# Editing a three-helix minibinder against Tdi1

The starting design is a 63-residue minibinder that lays the first two of its three helices against the target, a T6SS immunity protein Tdi1 C-terminal domain-containing protein from Pseudomonadota. All structures here are computed, as is every judgment that an edit strengthens, weakens or maintains binding; nothing is measured.

Target sequence: MTTLTWSDIFIDASLLDTSGLLANWPKTMTGKMRALGCSAFGDLYFERQNGHIERLDLLEGGTHIIASDIEEFQIMMNSPEWQETNLLTEGMCLLKEKGVERGANQFYGFAPHPAFVGRIDWANAIALDANVWHSICAQILDGNE

Starting binder sequence: MSKEKFKKKVENLIKLMKKSSPSDKEKLAILEFMLSFLKEYAKDNPELKKIGEDALKKAEAML

Computed backbone of the complex, before any changes:
């Protein structure tokens, strides 16, 4: 039976080189923001100056408003349904059962990237250095409009 | 994709092989990504194919 802790599914920004990660996304990530943390798959959650909470999507690109403020975000983060949708907790359980572990400065990535496959294929999951995964994703997704 | 944009993105992937000091698994993942990227964006464009093949040769030499 696989059990997930909060630190398995959400990595606080204080544990990451967020300025280094952001440097990969010069076209997508503009303006002032405060990094909050990342999913285990590298999606970056951050607060805008107006208080909105947004997510940088490493699989489809772009940013999305997900909460109107930090208080709403904190409530949402406690929801199992939100966690599955945004942090992919069922897939996390599968990876842990298969022994696919990640280190402190790593994200779960996919080789090949799901954009080339058309879906998430969990057999392709691999732990990668956080910056390596962000750089790969940004080559597909940053500024391709 | 424009030639200039394609070349820059491919060069960024080459830099990733060098600067991050990636593990052997990470190097193979970057190479797999480069192959997928070239297949998608250099398809039917001989000039982009040449740029991409030259870049793959450089990346393979880093293994």
């Amino acid at each position: 039976m696989t059990t997930l802790t909060w630190s398995d599914i959400f990595i606080d920004a204080s544990l990451l080189d967020t300025s280094g990660l952001l440097a990969n996304w010069p076209k997508t990530m503009t303006g002032k923001m405060r990094a909050l943390g990342c999913s285990a798959f590298g999606d970056l959650y951050f607060e805008r100056q107006n208080g909105h909470i947004e997510r940088l999507d490493l699989l489809e690109g772009g940013t999305h408003i997900i909460a109107s403020d930090i208080e709403e975000f904190q409530i949402m983060m406690n929801s199992p349904e939100w966690q599955e949708t945004n942090l992919l907790t069922e897939g996390m359980c599968l990876l842990k059962e298969k022994g696919v572990e990640r280190g402190a400065n790593q994200f779960y990535g996919f080789a090949p990237h799901p954009a080339f496959v058309g879906r998430i294929d969990w057999a392709n999951a691999i732990a990668l250095d956080a910056n390596v995964w962000h750089s790969i994703c940004a080559q597909i997704l940053d500024g391709n409009e | 994709m424009s030639k200039e944009k394609f070349k820059k993105k491919v060069e960024n992937l080459i830099k990733l092989m060098k600067k991050s000091s990636p593990s052997d698994k990470e190097k193979l993942a970057i190479l797999e990504f480069m192959l997928s990227f070239l297949k998608e964006y250099a398809k039917d464009n001989p000039e982009l194919k040449k740029i991409g093949e030259d870049a793959l040769k450089k990346a393979e030499a880093m293994l």

Binder helix 1 follows the target's last helix and tail. Its L16 meets the target's V132 and S135, its K9, N12 and L13 gather around the target's Q139, and its K5 reaches the target's G143 and N144. On binder helix 2, K25 and E26 lie along the target strand from I126 to D129, while F33 rests against the target's F116, I136, Q139 and I140. The binder's S36, F37 and E40 also touch that F116 ring.

Each step edits the best design so far, called the incumbent.

## Step 1: F33Y/S36M

F33Y/S36M is expected to be a much weaker binder than the start. On helix 2, Y33 hydrogen-bonds to the target's F110 backbone but gives up phenylalanine's contacts with target residues F116, Q139 and I140. M36 touches the target's F116, as serine does. The larger ring may fit awkwardly, though the two edits cannot be separated here. Neither is kept.

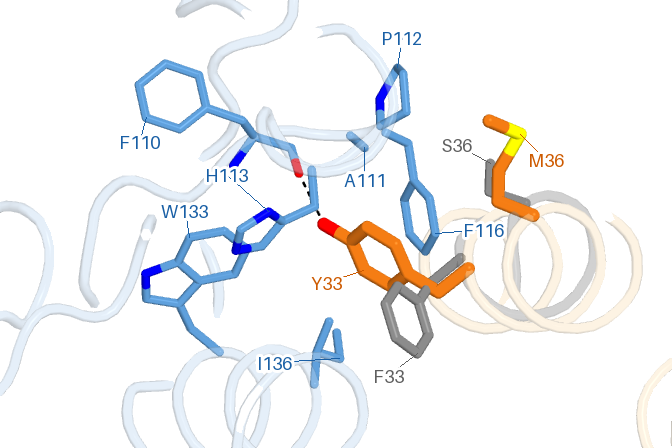
F33Y/S36M, with old side chains in gray, new ones in orange and target residues, including F110, H113 and F116, in blue. These views use one predicted model apiece and draw its polar contacts as dashes; the text goes by what most predictions agree on, which may be fewer bonds.

## Step 2: L16M/E26N

With L16M/E26N, predicted binding is essentially unchanged. M16 on helix 1 keeps the target's S135 but loses V132. N26 on helix 2 leaves the target's L128, picks up V132 and adds a hydrogen bond to the D129 side chain. Gains and losses may cancel, and the starting design remains the incumbent.

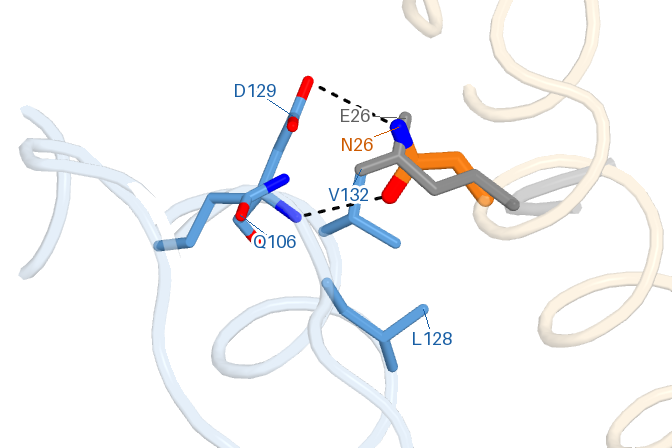
E26N beside target residues Q106, L128, D129 and V132.

## Step 3: F33N

F33N is predicted to stabilize the complex greatly. Asparagine surrenders most of the ring's hydrophobic contacts, but hydrogen-bonds to the target backbone at F110 and H113 while sitting against P112 and I136. Nearby, the binder's A29 and I30 gain contact with the target's L128 and I136, respectively.

The likely lesson is that this greasy-looking site contains backbone groups in need of polar partners. A compact amide, able both to donate and to accept hydrogen bonds, suits them. F33N is carried forward.

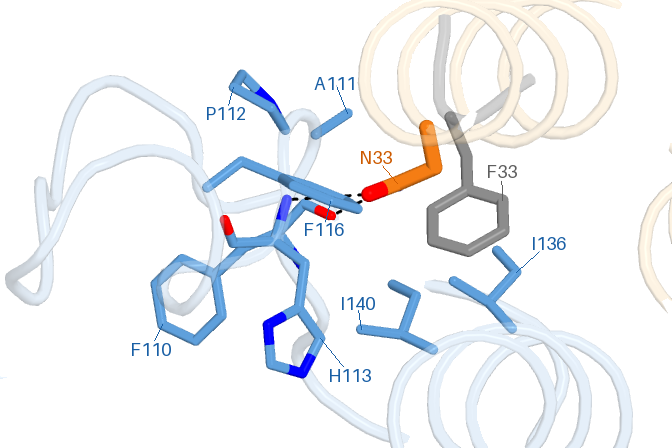
F33N among target residues F110, P112, H113, F116 and I136.

## Step 4: L16N/E40W

L16N/E40W is expected to enhance affinity. N16 retains leucine's contact with the target's V132 and forms a hydrogen bond to S135. W40 offers the target's F116 an aromatic face in place of a charged side chain. In the loop after helix 1, the binder's K19 and S20 gain hydrogen bonds to the target's N131 and D129, respectively. Either edit could be responsible, and both join F33N in the incumbent.

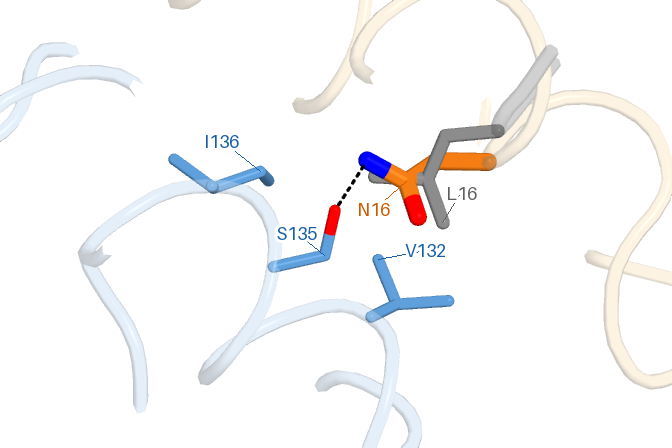
L16N next to target residues V132, S135 and I136.

## Step 5: N12E/W40F

N12E/W40F leaves predicted binding about the same. E12 on helix 1 loses the hydrogen bond to the target's Q139 but still leans on that residue, and F40 takes over tryptophan's contact with the target's F116. This suggests that neither that hydrogen bond nor the larger ring is essential. The incumbent stands.

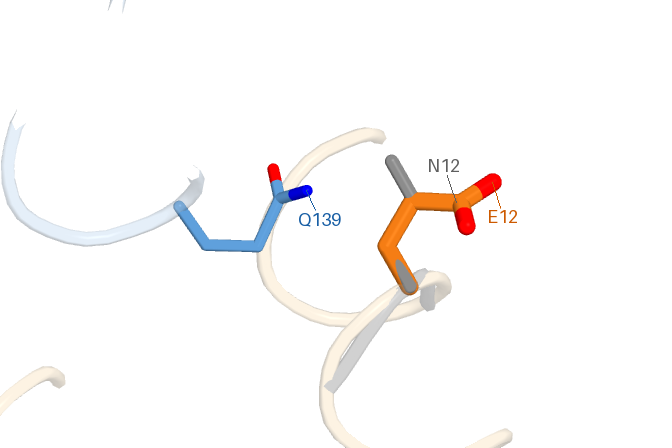
N12E with the target's Q139.

## Step 6: N12S/M62A

By the score, N12S/M62A is far inferior to the incumbent. The short S12 has no lasting contact with the target's Q139, and the binder's N16 and K19, further along, also lose contacts. Position 62, on helix 3, does not engage the target before or after. N12S is the likelier cause, although M62A could affect the binder's own fold. Both are dropped.

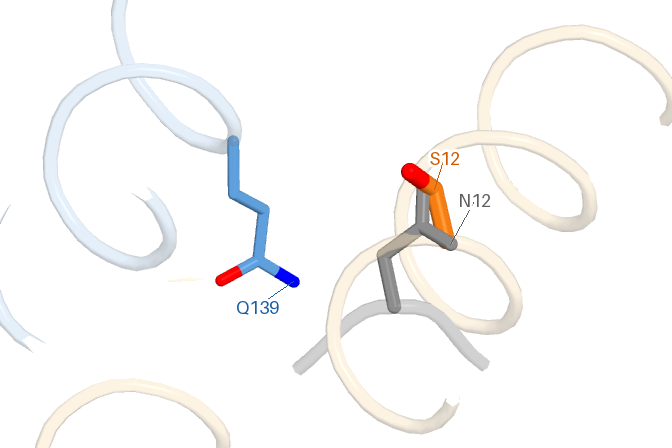
N12S and target residue Q139.

## Step 7: N33Y

N33Y is predicted to destabilize the complex severely. Tyrosine keeps the hydrogen bond to the target's F110 backbone and spreads across F110 to H113, but loses the bond to the H113 backbone. Touching more of the target apparently cannot replace a well-placed amide, so N33 stays.

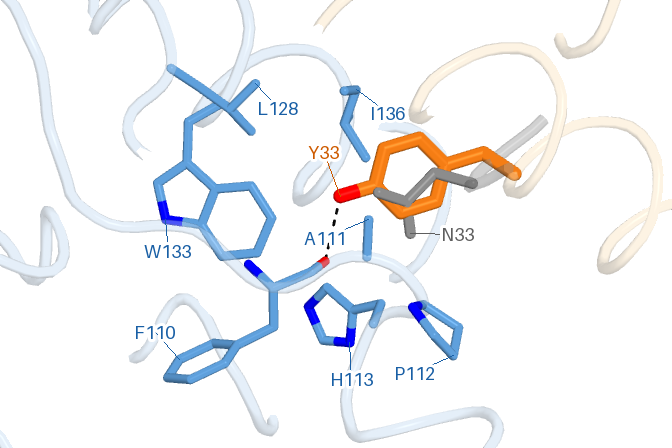
N33Y against target residues F110 to H113, W133 and I136.

## Step 8: N12Q

N12Q is expected to reduce affinity sharply. Glutamine carries the same amide one methylene further out, yet it no longer holds on to the target's Q139. As in step 6, the binder's N16 loses the target's V132 and the binder's K19 loses its bond to N131. Length alone is not the explanation, since the similarly sized glutamate is tolerated in step 5. Staying in contact with Q139 fits the results better. N12 is retained.

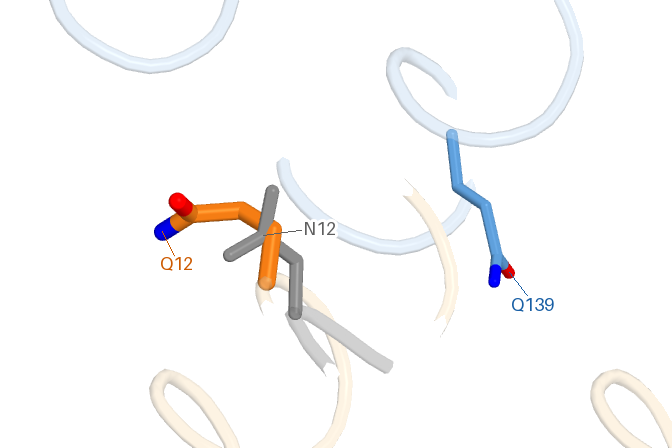
N12Q shown with the target's Q139.

## Step 9: L13Q/F37W

Predicted binding is greatly reduced by L13Q/F37W. On helix 1, Q13 still touches the target's Q139 but loses leucine's hydrophobic contact with I136. On helix 2, W37 keeps the target's Q139 and I140, adding F116 and a hydrogen bond to the Q139 backbone. Meanwhile, the binder's K9 and N12 lose bonds to the target's A138 and Q139, respectively. Polarity at 13 or bulk at 37 could be unsettling this cluster, and neither edit is kept.

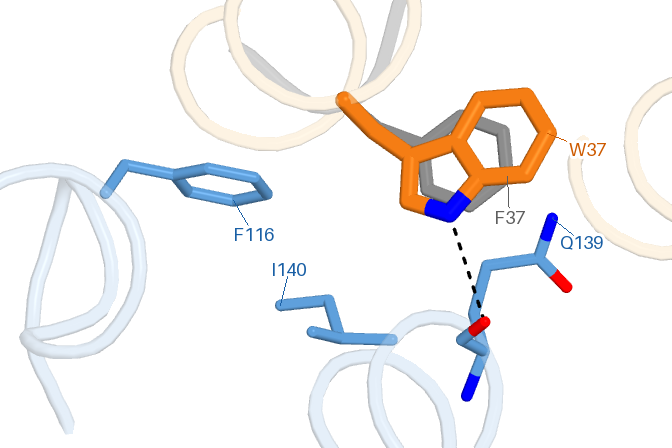
F37W near target residues F116, Q139 and I140.

## Step 10: L13D/K25F

The L13D/K25F variant is expected to be a far weaker binder. D13 hydrogen-bonds to the target's Q139 but abandons I136, and the binder's K9 loses its bonds to the target's D142 and N144. F25 rests on the target's I126, as lysine does. A carboxylate is costly to bury where a leucine sits, which makes L13D the main suspect, though it is not tested alone. The pair is discarded.

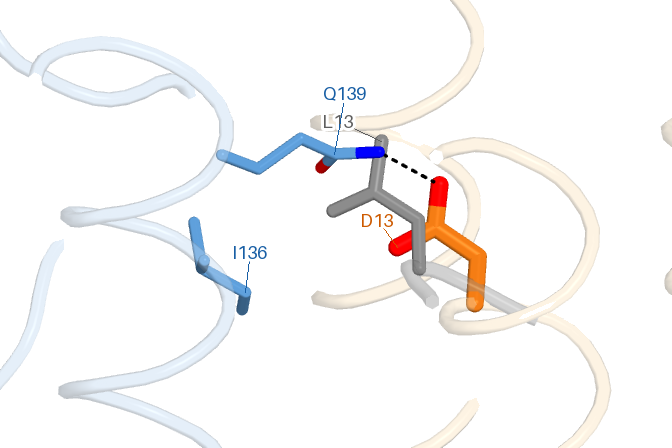
L13D beside target residues I136 and Q139.

## Step 11: S36Y

S36Y makes no appreciable difference to predicted binding. Tyrosine on helix 2 keeps the target's F116 and reaches P112, but the binder's E32 loses its own contact with that proline. One contact seems simply to replace another, and the incumbent keeps S36.

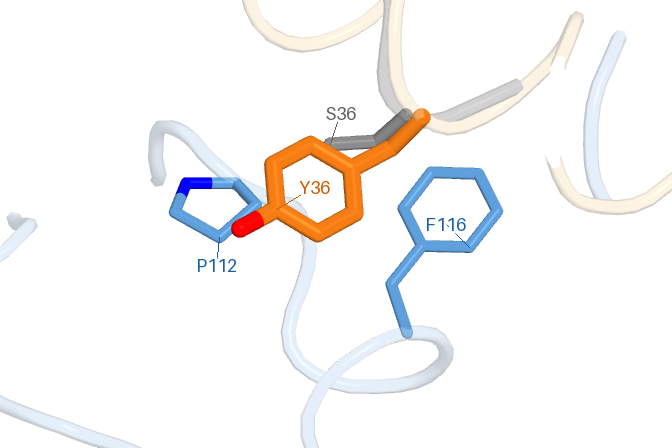
S36Y with target residues P112 and F116.

## Step 12: K9M/F37W

K9M/F37W is predicted to destabilize the complex substantially. The incumbent's K9 hydrogen-bonds to the target backbone at A138, Q139 and D142, and also to N144. An ammonium group suits the exposed carbonyls at a helix end, whereas methionine merely touches N144. W37 gains the target's F116 but loses Q139. Losing the lysine network is a plausible cause, but F37W also features in step 9 and may share the blame. Neither is carried forward.

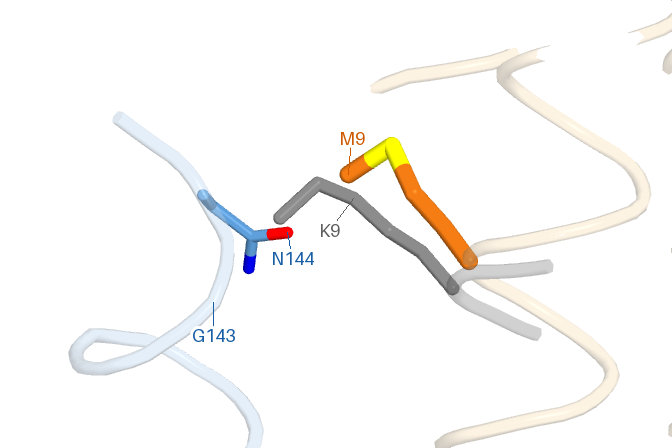
K9M near target residues G143 and N144, with the old binder laid onto the new pose.

## Step 13: F37H

F37H is markedly inferior by the score. Histidine retains the target's Q139 and I140 and adds F116, so its own contacts do not explain the drop. However, the binder's K9 loses its bonds to the target backbone at A138 and D142. A more polar ring may suit I140 poorly and disturb that network indirectly. F37 stays.

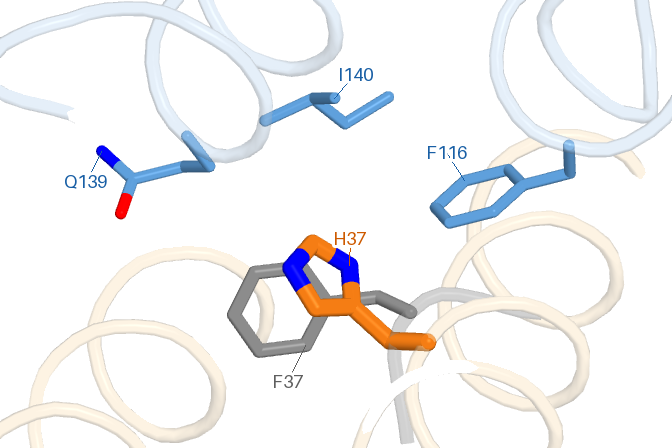
F37H among target residues F116, Q139 and I140.

## Step 14: K9R

With K9R, predicted affinity holds roughly steady. Arginine preserves the hydrogen bonds to the target's Q139 and D142 backbone and to N144, though not the one to A138. This supports the idea that the site favors a long, positively charged donor. With no clear gain, K9 remains.

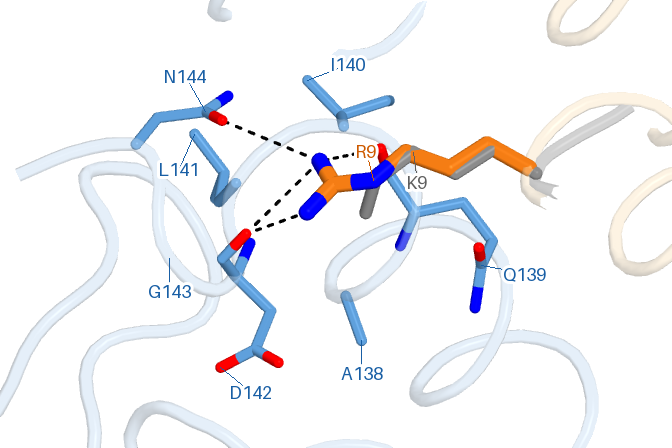
K9R alongside target residues A138 to N144.

## Step 15: N33D

N33D is expected to reduce affinity by a large margin. Aspartate has nearly the shape of asparagine and keeps the bond to the target's H113 backbone, but loses the one to F110. A charged carboxylate cannot donate a hydrogen bond and is costly to strip of water. Together with the aromatic variants, this suggests that the site needs the amide's chemistry as well as its size. The edit is dropped.

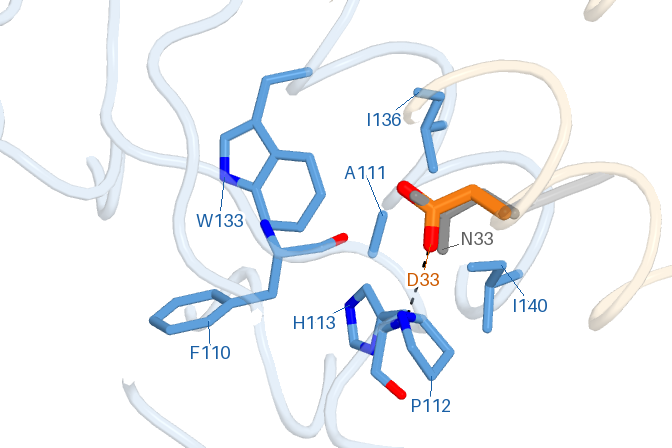
N33D with target residues F110 to H113 and I136.

## Step 16: E26A/Y41F

E26A/Y41F is expected to be a weaker binder. The incumbent's E26 hydrogen-bonds to the target's Q106 and lies against L128, while its Y41 bonds to the target's I140 backbone and N144. Both replacements lack the polar groups needed and only graze the target. Either end of helix 2 could account for the loss, and both original residues stay.

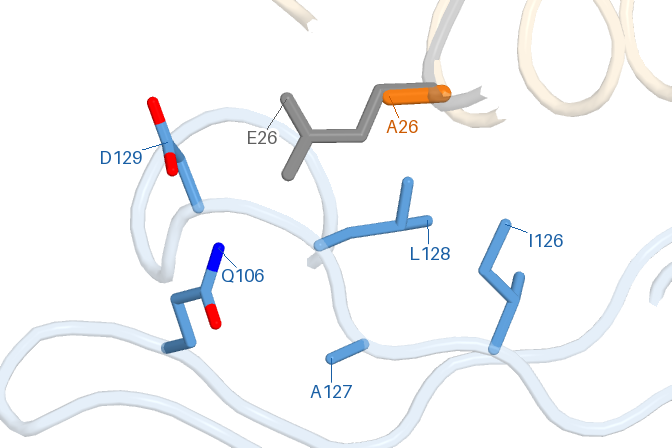
E26A near target residues Q106, I126, L128 and D129.

## Step 17: K25R

Predicted binding is effectively unchanged by K25R. Early in helix 2, arginine lies against the target's I126 just as lysine does, probably through the hydrocarbon stem that both possess. The new headgroup finds no extra partner, and K25 is kept.

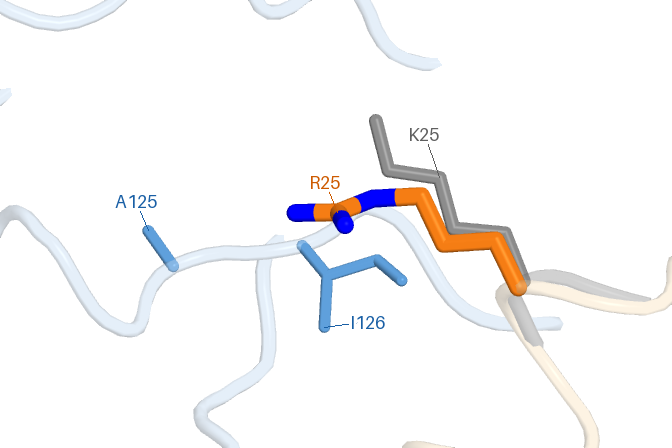
K25R beside target residues A125 and I126.

## Step 18: K5F

K5F is about level with the incumbent by the score. On helix 1, phenylalanine trades lysine's hydrogen bond to the target's G143 backbone for packing against target residues K27, G143 and N144. This edge of the interface seems to accept either kind of contact. The edit is not adopted.

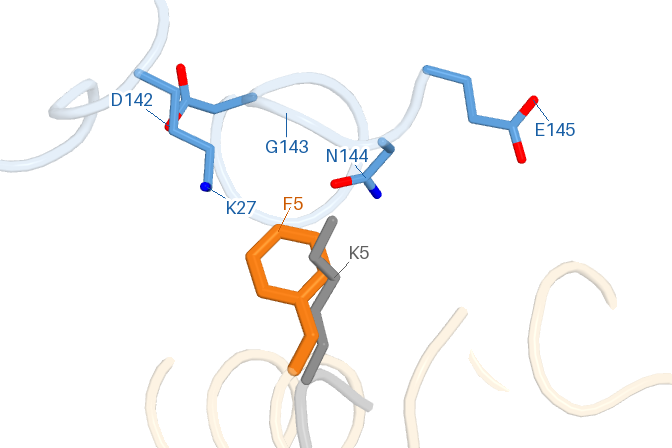
K5F with target residues K27 and D142 to E145.

## Step 19: S20V

S20V is predicted to destabilize the complex. Serine, in the loop between helices 1 and 2, touches and hydrogen-bonds to the target's D129. Valine has no hydroxyl and makes no persistent target contact. The binder's K25 also loses the target's I126, and its E26 loses the bond to the target's Q106, suggesting that this loop helps seat helix 2. S20 stays.

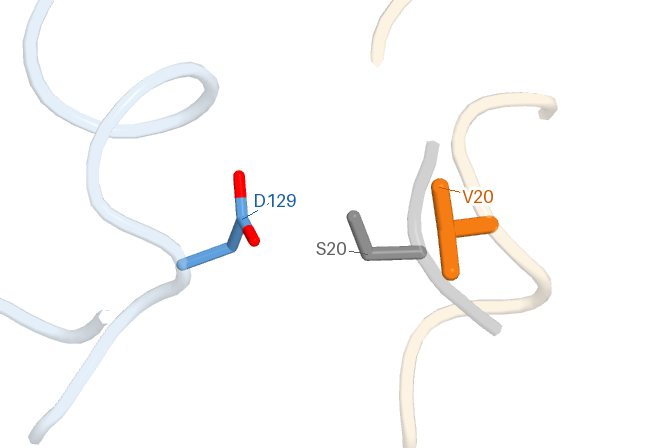
S20V and the target's D129.

## The final design: L16N/F33N/E40W

The best design overall is the incumbent from step 4, which carries L16N/F33N/E40W and is expected to be a much stronger binder than the start.

Final binder sequence: MSKEKFKKKVENLIKNMKKSSPSDKEKLAILENMLSFLKWYAKDNPELKKIGEDALKKAEAML

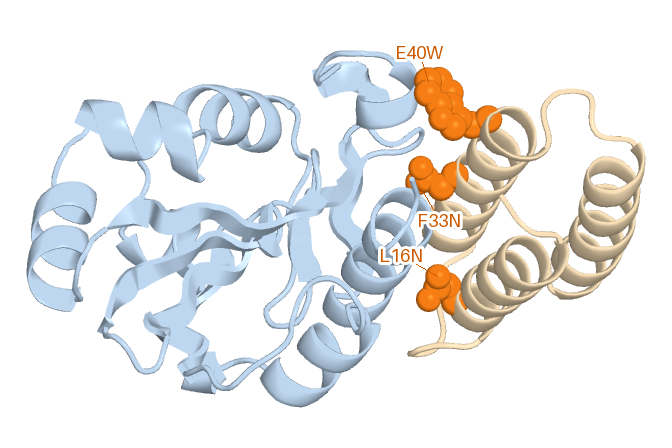
The final complex, with the target in pale blue, the binder in pale orange and the L16N/F33N/E40W side chains as orange spheres.

## What this target wants from a binder

The predictions most clearly favor asparagine at binder position 33, paired with the target backbone at F110 and H113. Phenylalanine, tyrosine and aspartate all fare far worse there.

Around the target's last helix, they favor lysine or arginine at binder position 9 and a residue at 12 that stays against the target's Q139, such as asparagine. Leucine at 13 and phenylalanine at 37 cover the target's I136 and I140, although the evidence for leucine comes only from paired edits. Likewise, N16 and W40 are favored as a pair, giving the target's S135 a polar partner and its F116 an aromatic one. Serine at 20 is preferred to valine beside the target's D129, and the polar groups of binder residues E26 and Y41 are best not removed together.

Binder positions 5, 25 and 36 each tolerate a substitution without predicted gain. The predictions argue against serine or glutamine at 12 and histidine at 37, and, less directly, against methionine at 9, polar residues at 13 and tryptophan at 37.